Biochemist: The target is a bacterial excisionase: MTITYVKLGWVKAKIIEQHKGFTDDALNRMRQTGKIVEGVHWKKVRGVVVYNYEKLDEYFDNDGIAA
The starting nanobody, numbered sequentially like the target, is: QVQLQESGGGLVQAGGSLRLSCAASGSISSNNIMGWYRQAPGKEREFVAAIERSGETNYADSVKGRFTISRDNAKNTVYLQMNSLKPEDTAVYYCAVWDLSGGGRAYWGQGTQVTVSS

The two are predicted to dock like this:
Amino acid sequence: MTITYVKLGWVKAKIIEQHKGFTDDALNRMRQTGKIVEGVHWKKVRGVVVYNYEKLDEYFDNDGIAA
Amino acid sequence: QVQLQESGGGLVQAGGSLRLSCAASGSISSNNIMGWYRQAPGKEREFVAAIERSGETNYADSVKGRFTISRDNAKNTVYLQMNSLKPEDTAVYYCAVWDLSGGGRAYWGQGTQVTVSS
């Protein structure tokens, strides 16, 4: 029997805020100042910004940043 | 200071291929991401491809299956193999390196022109 881990994948800022406590404004500043990488941590889909939940976990764990 | 040197751009017929290279010199932490972005006249810069030090890759949907990103960690060099080129791929291609230590910092190249004629 294989244990299956659920990935959230690409989500809107509200999901990041609900699970990790970073506001939309904090995430926007990280994009604007080049701290998180377009195509890896975030992307635009038809004008809507989405974030890779798992990649943001990795980023925050490595840097220890709390917003 | 980190310096980025792009090469390999030029003029090519539709259906053709080009290989871009970008060498990073200077002090970059091992926690980095290398990538390619492009900007056509009158358009916003858009993501093309990125590669993490682990070898994990990400591609824009518009280039999947046609472009391949790779890197040589010993040389701090990233490559973009562009196959099956279309006129829509015409743009200035920018190399970028994201040094993720210390909260993150991006370095950008000056860009290299790729022109795809029909």

Structural biologist: Every structure and outcome here is a computational prediction, not an experimental measurement.

Biochemist: Does the nanobody's Ala50Ser + Ala106Val variant hold on to the target more tightly?

Structural biologist: Seemingly not; its predicted grip loosens sharply, and no reliable pose emerges. In the starting binder, Ala50 in CDR2 grazes target Val40, while Ala106 in CDR3 makes no steady contact. Such sparse contacts don't explain the loss.

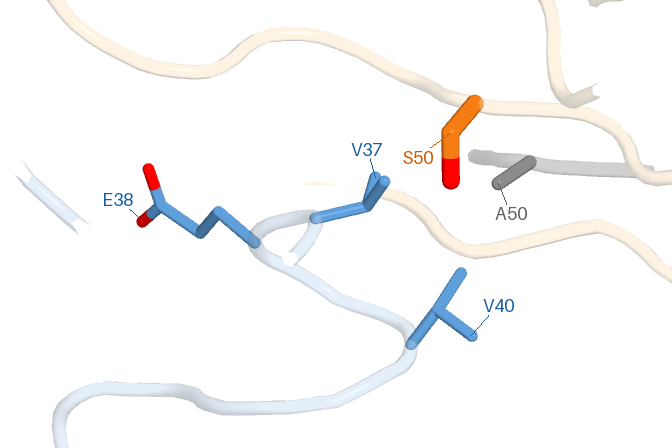
Ala50Ser near target Val37, Glu38 and Val40, with the old side chain gray, the new one orange and target residues blue. The close-ups each come from a single predicted structure, whose polar contacts are dashed; the description keeps to bonds found in a majority of the models.

Biochemist: After Ile33Tyr + Gly102Ser, does the binder bind more or less avidly?

Structural biologist: Much less avidly, the model suggests, with no dependable pose. Ile33 in CDR1 packs against target Val37 and Val40, whereas Gly102 in CDR3 has no stable contact. Tyrosine may be too bulky for that hydrophobic patch, though the serine could also contribute.

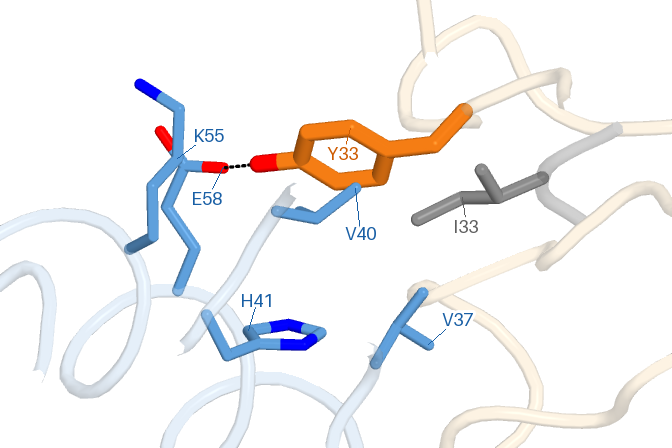
Ile33Tyr with target Val37, Val40, His41, Lys55 and Glu58.

Biochemist: How does Gly103Ala + Gly104Asn alter the interaction?

Structural biologist: It leaves the predicted interaction essentially unaltered. In CDR3, Asn104 packs against target Lys35 and Tyr59, where glycine only brushed Gly34 and Lys35. Ala103 keeps a light touch on target Lys35 but loses those on Tyr59 and Asp63. The changes may cancel, and we keep the starting design.

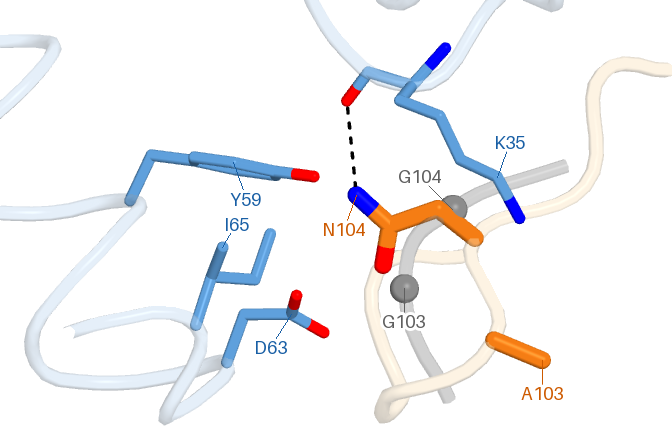
Gly103Ala + Gly104Asn with target Lys35, Tyr59, Asp63 and Ile65.

Biochemist: Could Trp98Phe give the binder a tighter hold?

Structural biologist: Yes, a tighter predicted hold, making this the best design so far. In CDR3, tryptophan packs against target Gly34 and Val37, and phenylalanine against Val37 alone. The smaller ring may let the loop settle better: binder Gly103 now makes backbone hydrogen bonds to target Tyr59 and Asp63.

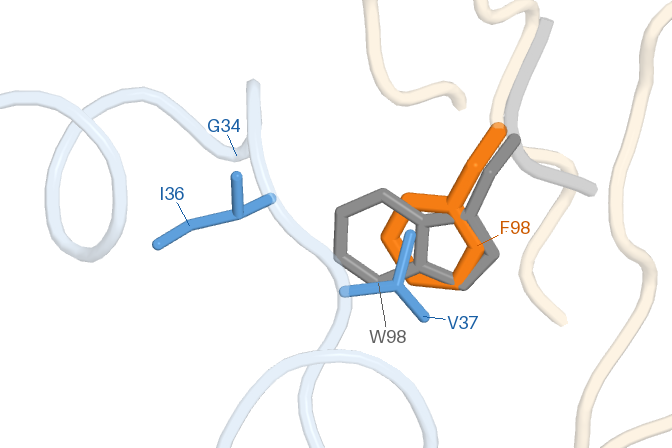
Trp98Phe with target Gly34, Ile36 and Val37.

Biochemist: Building on that, does the Leu100Val + Gly103Asp variant hold on more tightly?

Structural biologist: Seemingly not; its modelled grip loosens. Leu100 in CDR3 rests against target His41, but the shorter valine only skims Gly34, Lys35, Val37 and Tyr59. Asp103 loses glycine's hydrogen bonds and just brushes target Lys35. A salt bridge gained between framework Arg45 and target Glu38 apparently cannot compensate.

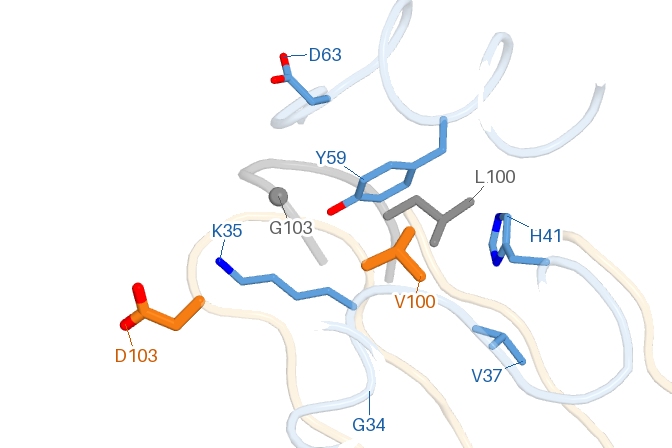
Leu100Val + Gly103Asp with target Gly34, Lys35, Val37, His41, Tyr59 and Asp63.

Biochemist: After Glu52Asp, is binding more or less avid?

Structural biologist: Far less avid in the prediction, with no trustworthy pose. Glu52 in CDR2 forms a salt bridge with target Lys55, close to the like-charged Glu58. Aspartate keeps the charge but is one methylene shorter, so reach probably matters here.

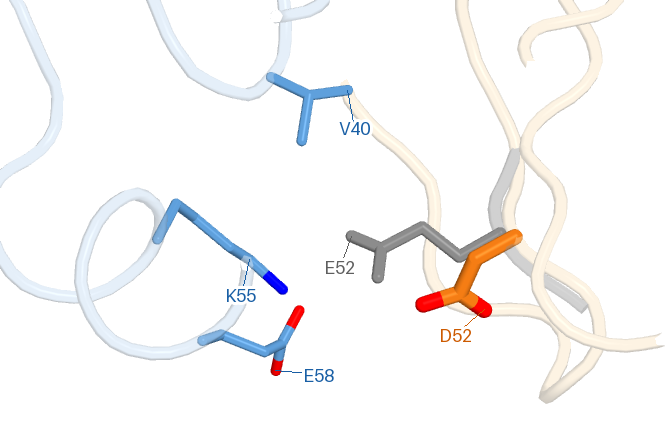
Glu52Asp laid onto the earlier design's pose, with target Val40, Lys55 and Glu58.

Biochemist: State how Asn58Gly + Gly103Tyr alters the interaction.

Structural biologist: The computed interaction is greatly diminished, and the binder's placement becomes uncertain. Asn58 in CDR2 lightly touches target Gly39 and Val40, and glycine removes that side chain. Tyrosine at 103 might disturb the backbone bonds to target Tyr59 and Asp63. Either substitution could be responsible.

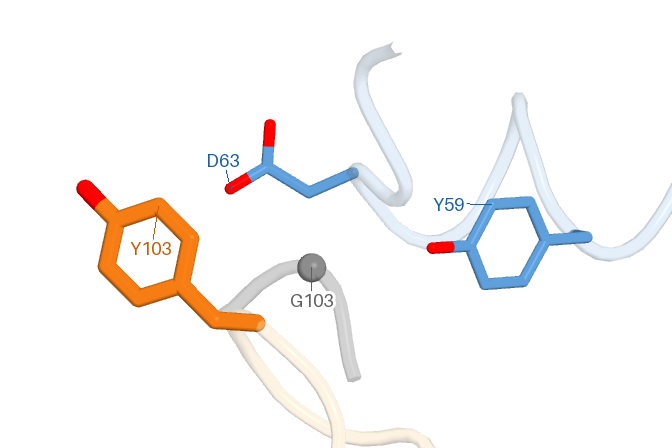
Gly103Tyr with target Tyr59 and Asp63.

Biochemist: Could Asn58Gln + Phe98Met tighten the hold?

Structural biologist: No, the expected hold is much looser, without a convincing pose. Glutamine lengthens the side chain beside target Gly39 and Val40, while methionine replaces the ring on Val37 with a flexible chain. Losing that flat, rigid surface may hurt, but the two effects can't be separated.

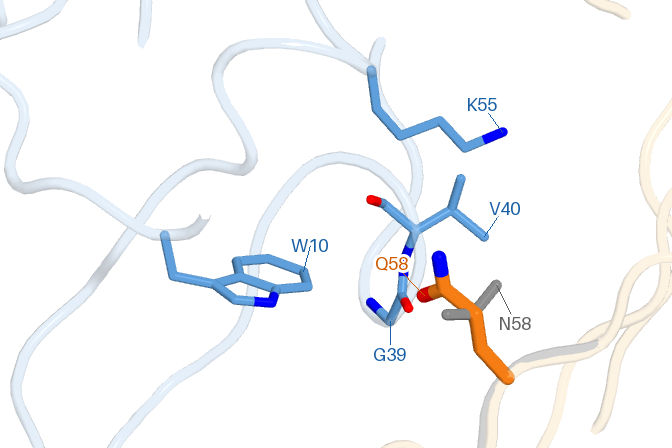
Asn58Gln laid onto the earlier design's pose, with target Trp10, Gly39, Val40 and Lys55.

Biochemist: Does the Phe98Tyr + Gly104Asp variant grip more tightly?

Structural biologist: Seemingly not; its predicted grip loosens. Tyr98 still packs against target Val37. Asp104 trades glycine's faint contact with target Lys35 for packing and a hydrogen bond with Tyr59, but binder Gly103 loses its own bond to that tyrosine. That exchange, or the added hydroxyl at 98, may be the cost.

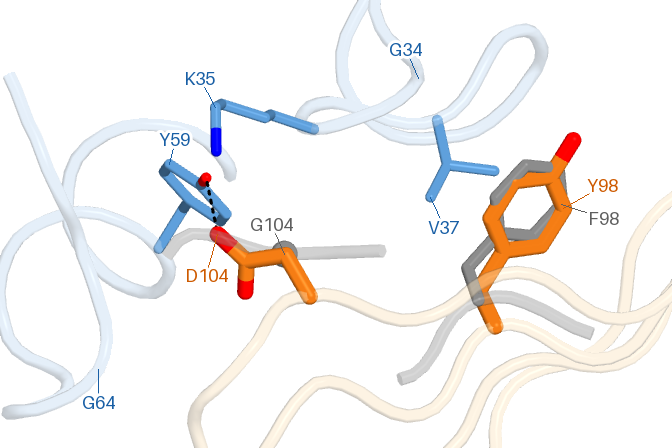
Phe98Tyr + Gly104Asp with target Gly34, Lys35, Val37, Tyr59 and Gly64.

Biochemist: After Ile33Asp + Gly102Lys, does it bind more or less avidly?

Structural biologist: Far less avidly, it seems, and the model finds no reliable pose. Gly102 only grazes target Asp63, but Ile33 covers Val37 and Val40. Burying a charge against those valines would be costly, so I suspect the aspartate, though the substitutions come together.

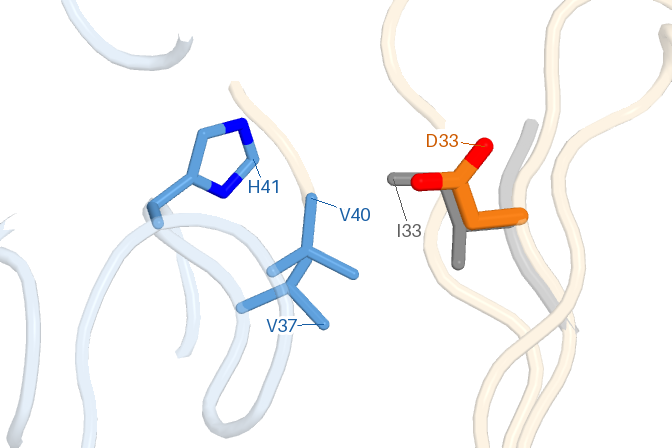
Ile33Asp laid onto the earlier design's pose, with target Val37, Val40 and His41.

Biochemist: What does Asn31Ile + Glu56Ile do to the interaction?

Structural biologist: The predicted interaction is diminished. In CDR1, Asn31 brushes target Asn62, while isoleucine finds no steady partner. In CDR2, Glu56 forms a second salt bridge with target Lys55, which Ile56 merely grazes. Losing that charge pair is the likelier cause.

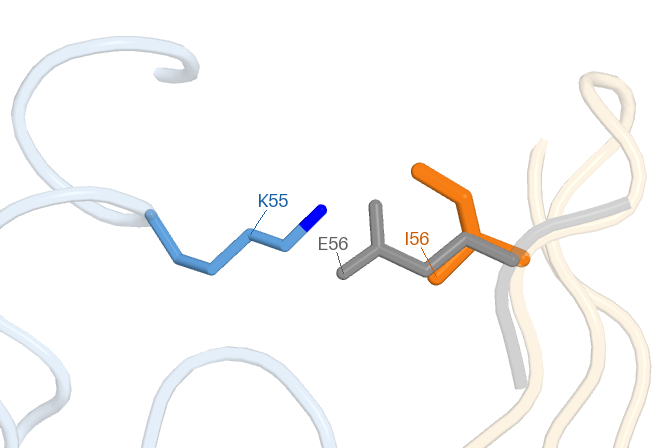
Glu56Ile with target Lys55.

Biochemist: Could Asn31Tyr + Asn58His give a tighter hold?

Structural biologist: Yes, the modelled hold is tighter, and this becomes the best design so far. Two glancing contacts turn into packing: Tyr31 lies against target Tyr59 and Asn62, and His58 against Val40. Rings offer broader surfaces than asparagine, which may explain the gain, though neither earns the credit alone.

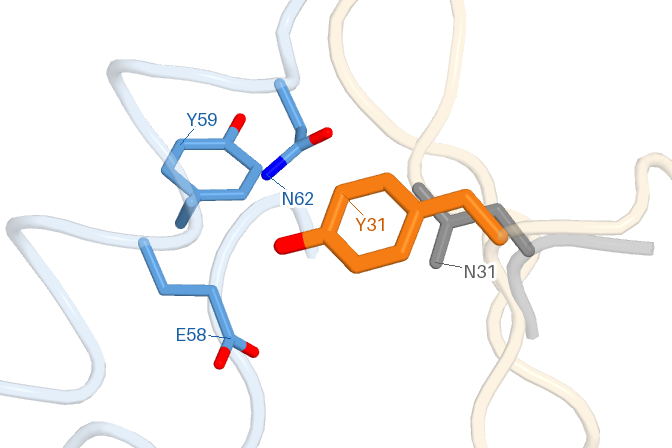
Asn31Tyr with target Glu58, Tyr59 and Asn62.

Biochemist: From there, does the Tyr31Phe + Ala50Met variant hold on more tightly?

Structural biologist: Seemingly not; its computed grip loosens drastically, leaving no credible pose. Phenylalanine removes the hydroxyl from the ring contacting target Tyr59 and Asn62. Methionine adds bulk where Ala50 skims target Val40. Both rounds that replace this alanine fare badly, hinting at little room, but each includes another substitution.

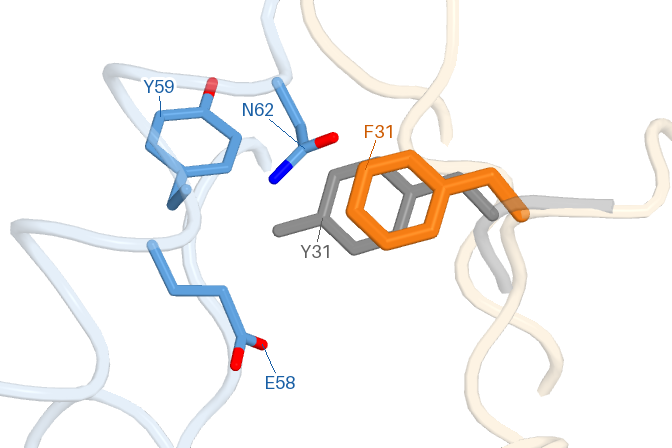
Tyr31Phe laid onto the earlier design's pose, with target Glu58, Tyr59 and Asn62.

Biochemist: After Tyr31Asn + His58Asp, is binding more or less avid?

Structural biologist: Much less avid, by prediction, and the pose is unresolved. The rings that pack on target Tyr59, Asn62 and Val40 are both gone. Since earlier designs dock with Asn31, suspicion falls on Asp58, which would put a charge beside the hydrophobic Val40.

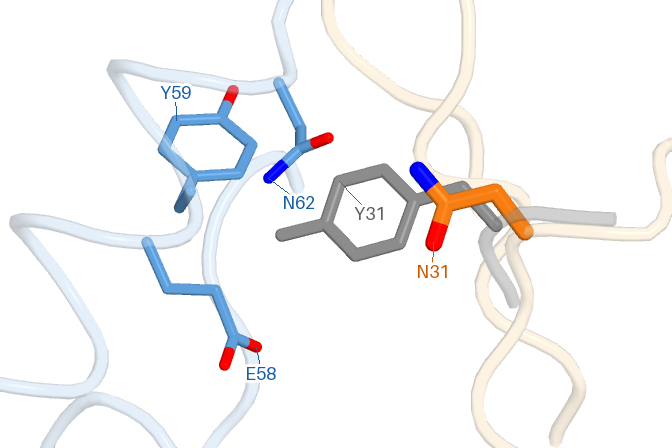
Tyr31Asn laid onto the earlier design's pose, with target Glu58, Tyr59 and Asn62.

Biochemist: State how Gly102Lys + Ala106Pro alters the interaction.

Structural biologist: The predicted interaction is enhanced, giving a new best design so far. Where Gly102 grazed target Asp63, Lys102 makes a backbone-to-backbone hydrogen bond with Gly64. Pro106 packs against target Gly34, which alanine only brushed, and may stiffen CDR3. Together they seem to outweigh the loss of binder Gly103's bonds to target Tyr59 and Asp63. Lysine's acceptability here also strengthens the earlier case against Asp33.

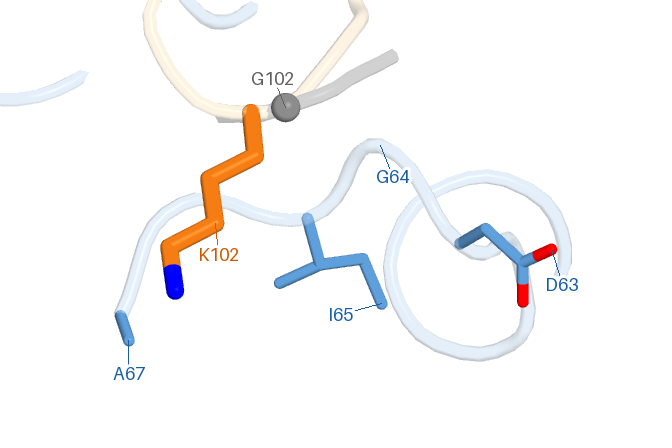
Gly102Lys with target Asp63, Gly64, Ile65 and Ala67.

Biochemist: Could Phe98Leu give that design a tighter hold?

Structural biologist: No, a far looser predicted hold. Leucine still packs against target Val37, but binder Tyr31 loses its packing on target Tyr59. Hydrophobicity alone seems insufficient; the phenyl ring may help position the surrounding loops.

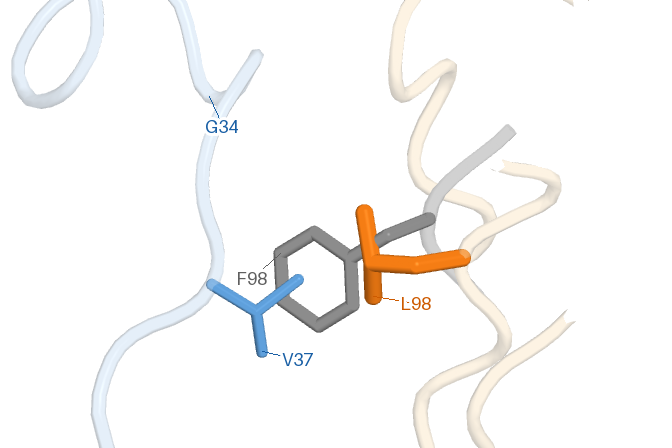
Phe98Leu with target Gly34 and Val37.

Biochemist: Which design is best overall?

Structural biologist: The one carrying Asn31Tyr + Asn58His + Trp98Phe + Gly102Lys + Ala106Pro. It is predicted to bind far better than the starting nanobody, though confidence in its interface is only moderate.
Its sequence is: QVQLQESGGGLVQAGGSLRLSCAASGSISSYNIMGWYRQAPGKEREFVAAIERSGETHYADSVKGRFTISRDNAKNTVYLQMNSLKPEDTAVYYCAVFDLSKGGRPYWGQGTQVTVSS

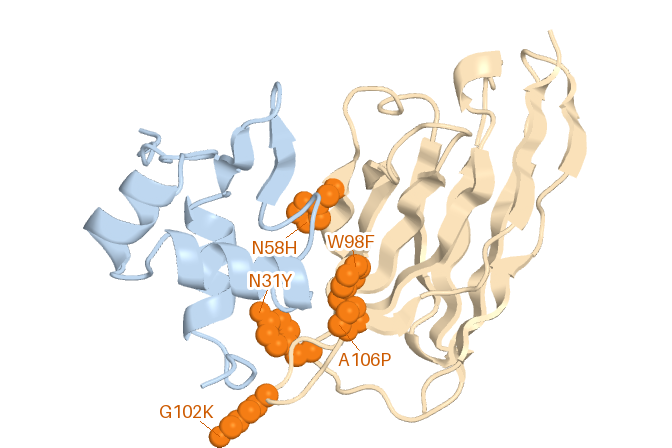
The whole final complex, with the target pale blue, the binder pale orange and side chains that differ from the start as orange spheres.

Biochemist: What does this target want from a binder?

Structural biologist: The predictions favor close-fitting cover for target Val37 and Val40, supplied by binder Ile33, Phe98 and His58. They favor two acidic partners for target Lys55, Glu52 and Glu56, with glutamate's full length at 52. Framework Tyr37 hydrogen-bonds to the backbone of target Glu38, and Phe47 packs against Glu38 and Gly39, though neither is varied here. Around that core, binder Tyr31 and Leu100 pack on target Tyr59, Pro106 meets Gly34, and the backbone of Lys102 bonds to Gly64.

The clearest substitutions to avoid are aspartate at binder position 52 and leucine at 98. Paired substitutions argue, less firmly, against charge at 33 or 58, extra bulk at 33, 50 or 103, and removing the acid at 56.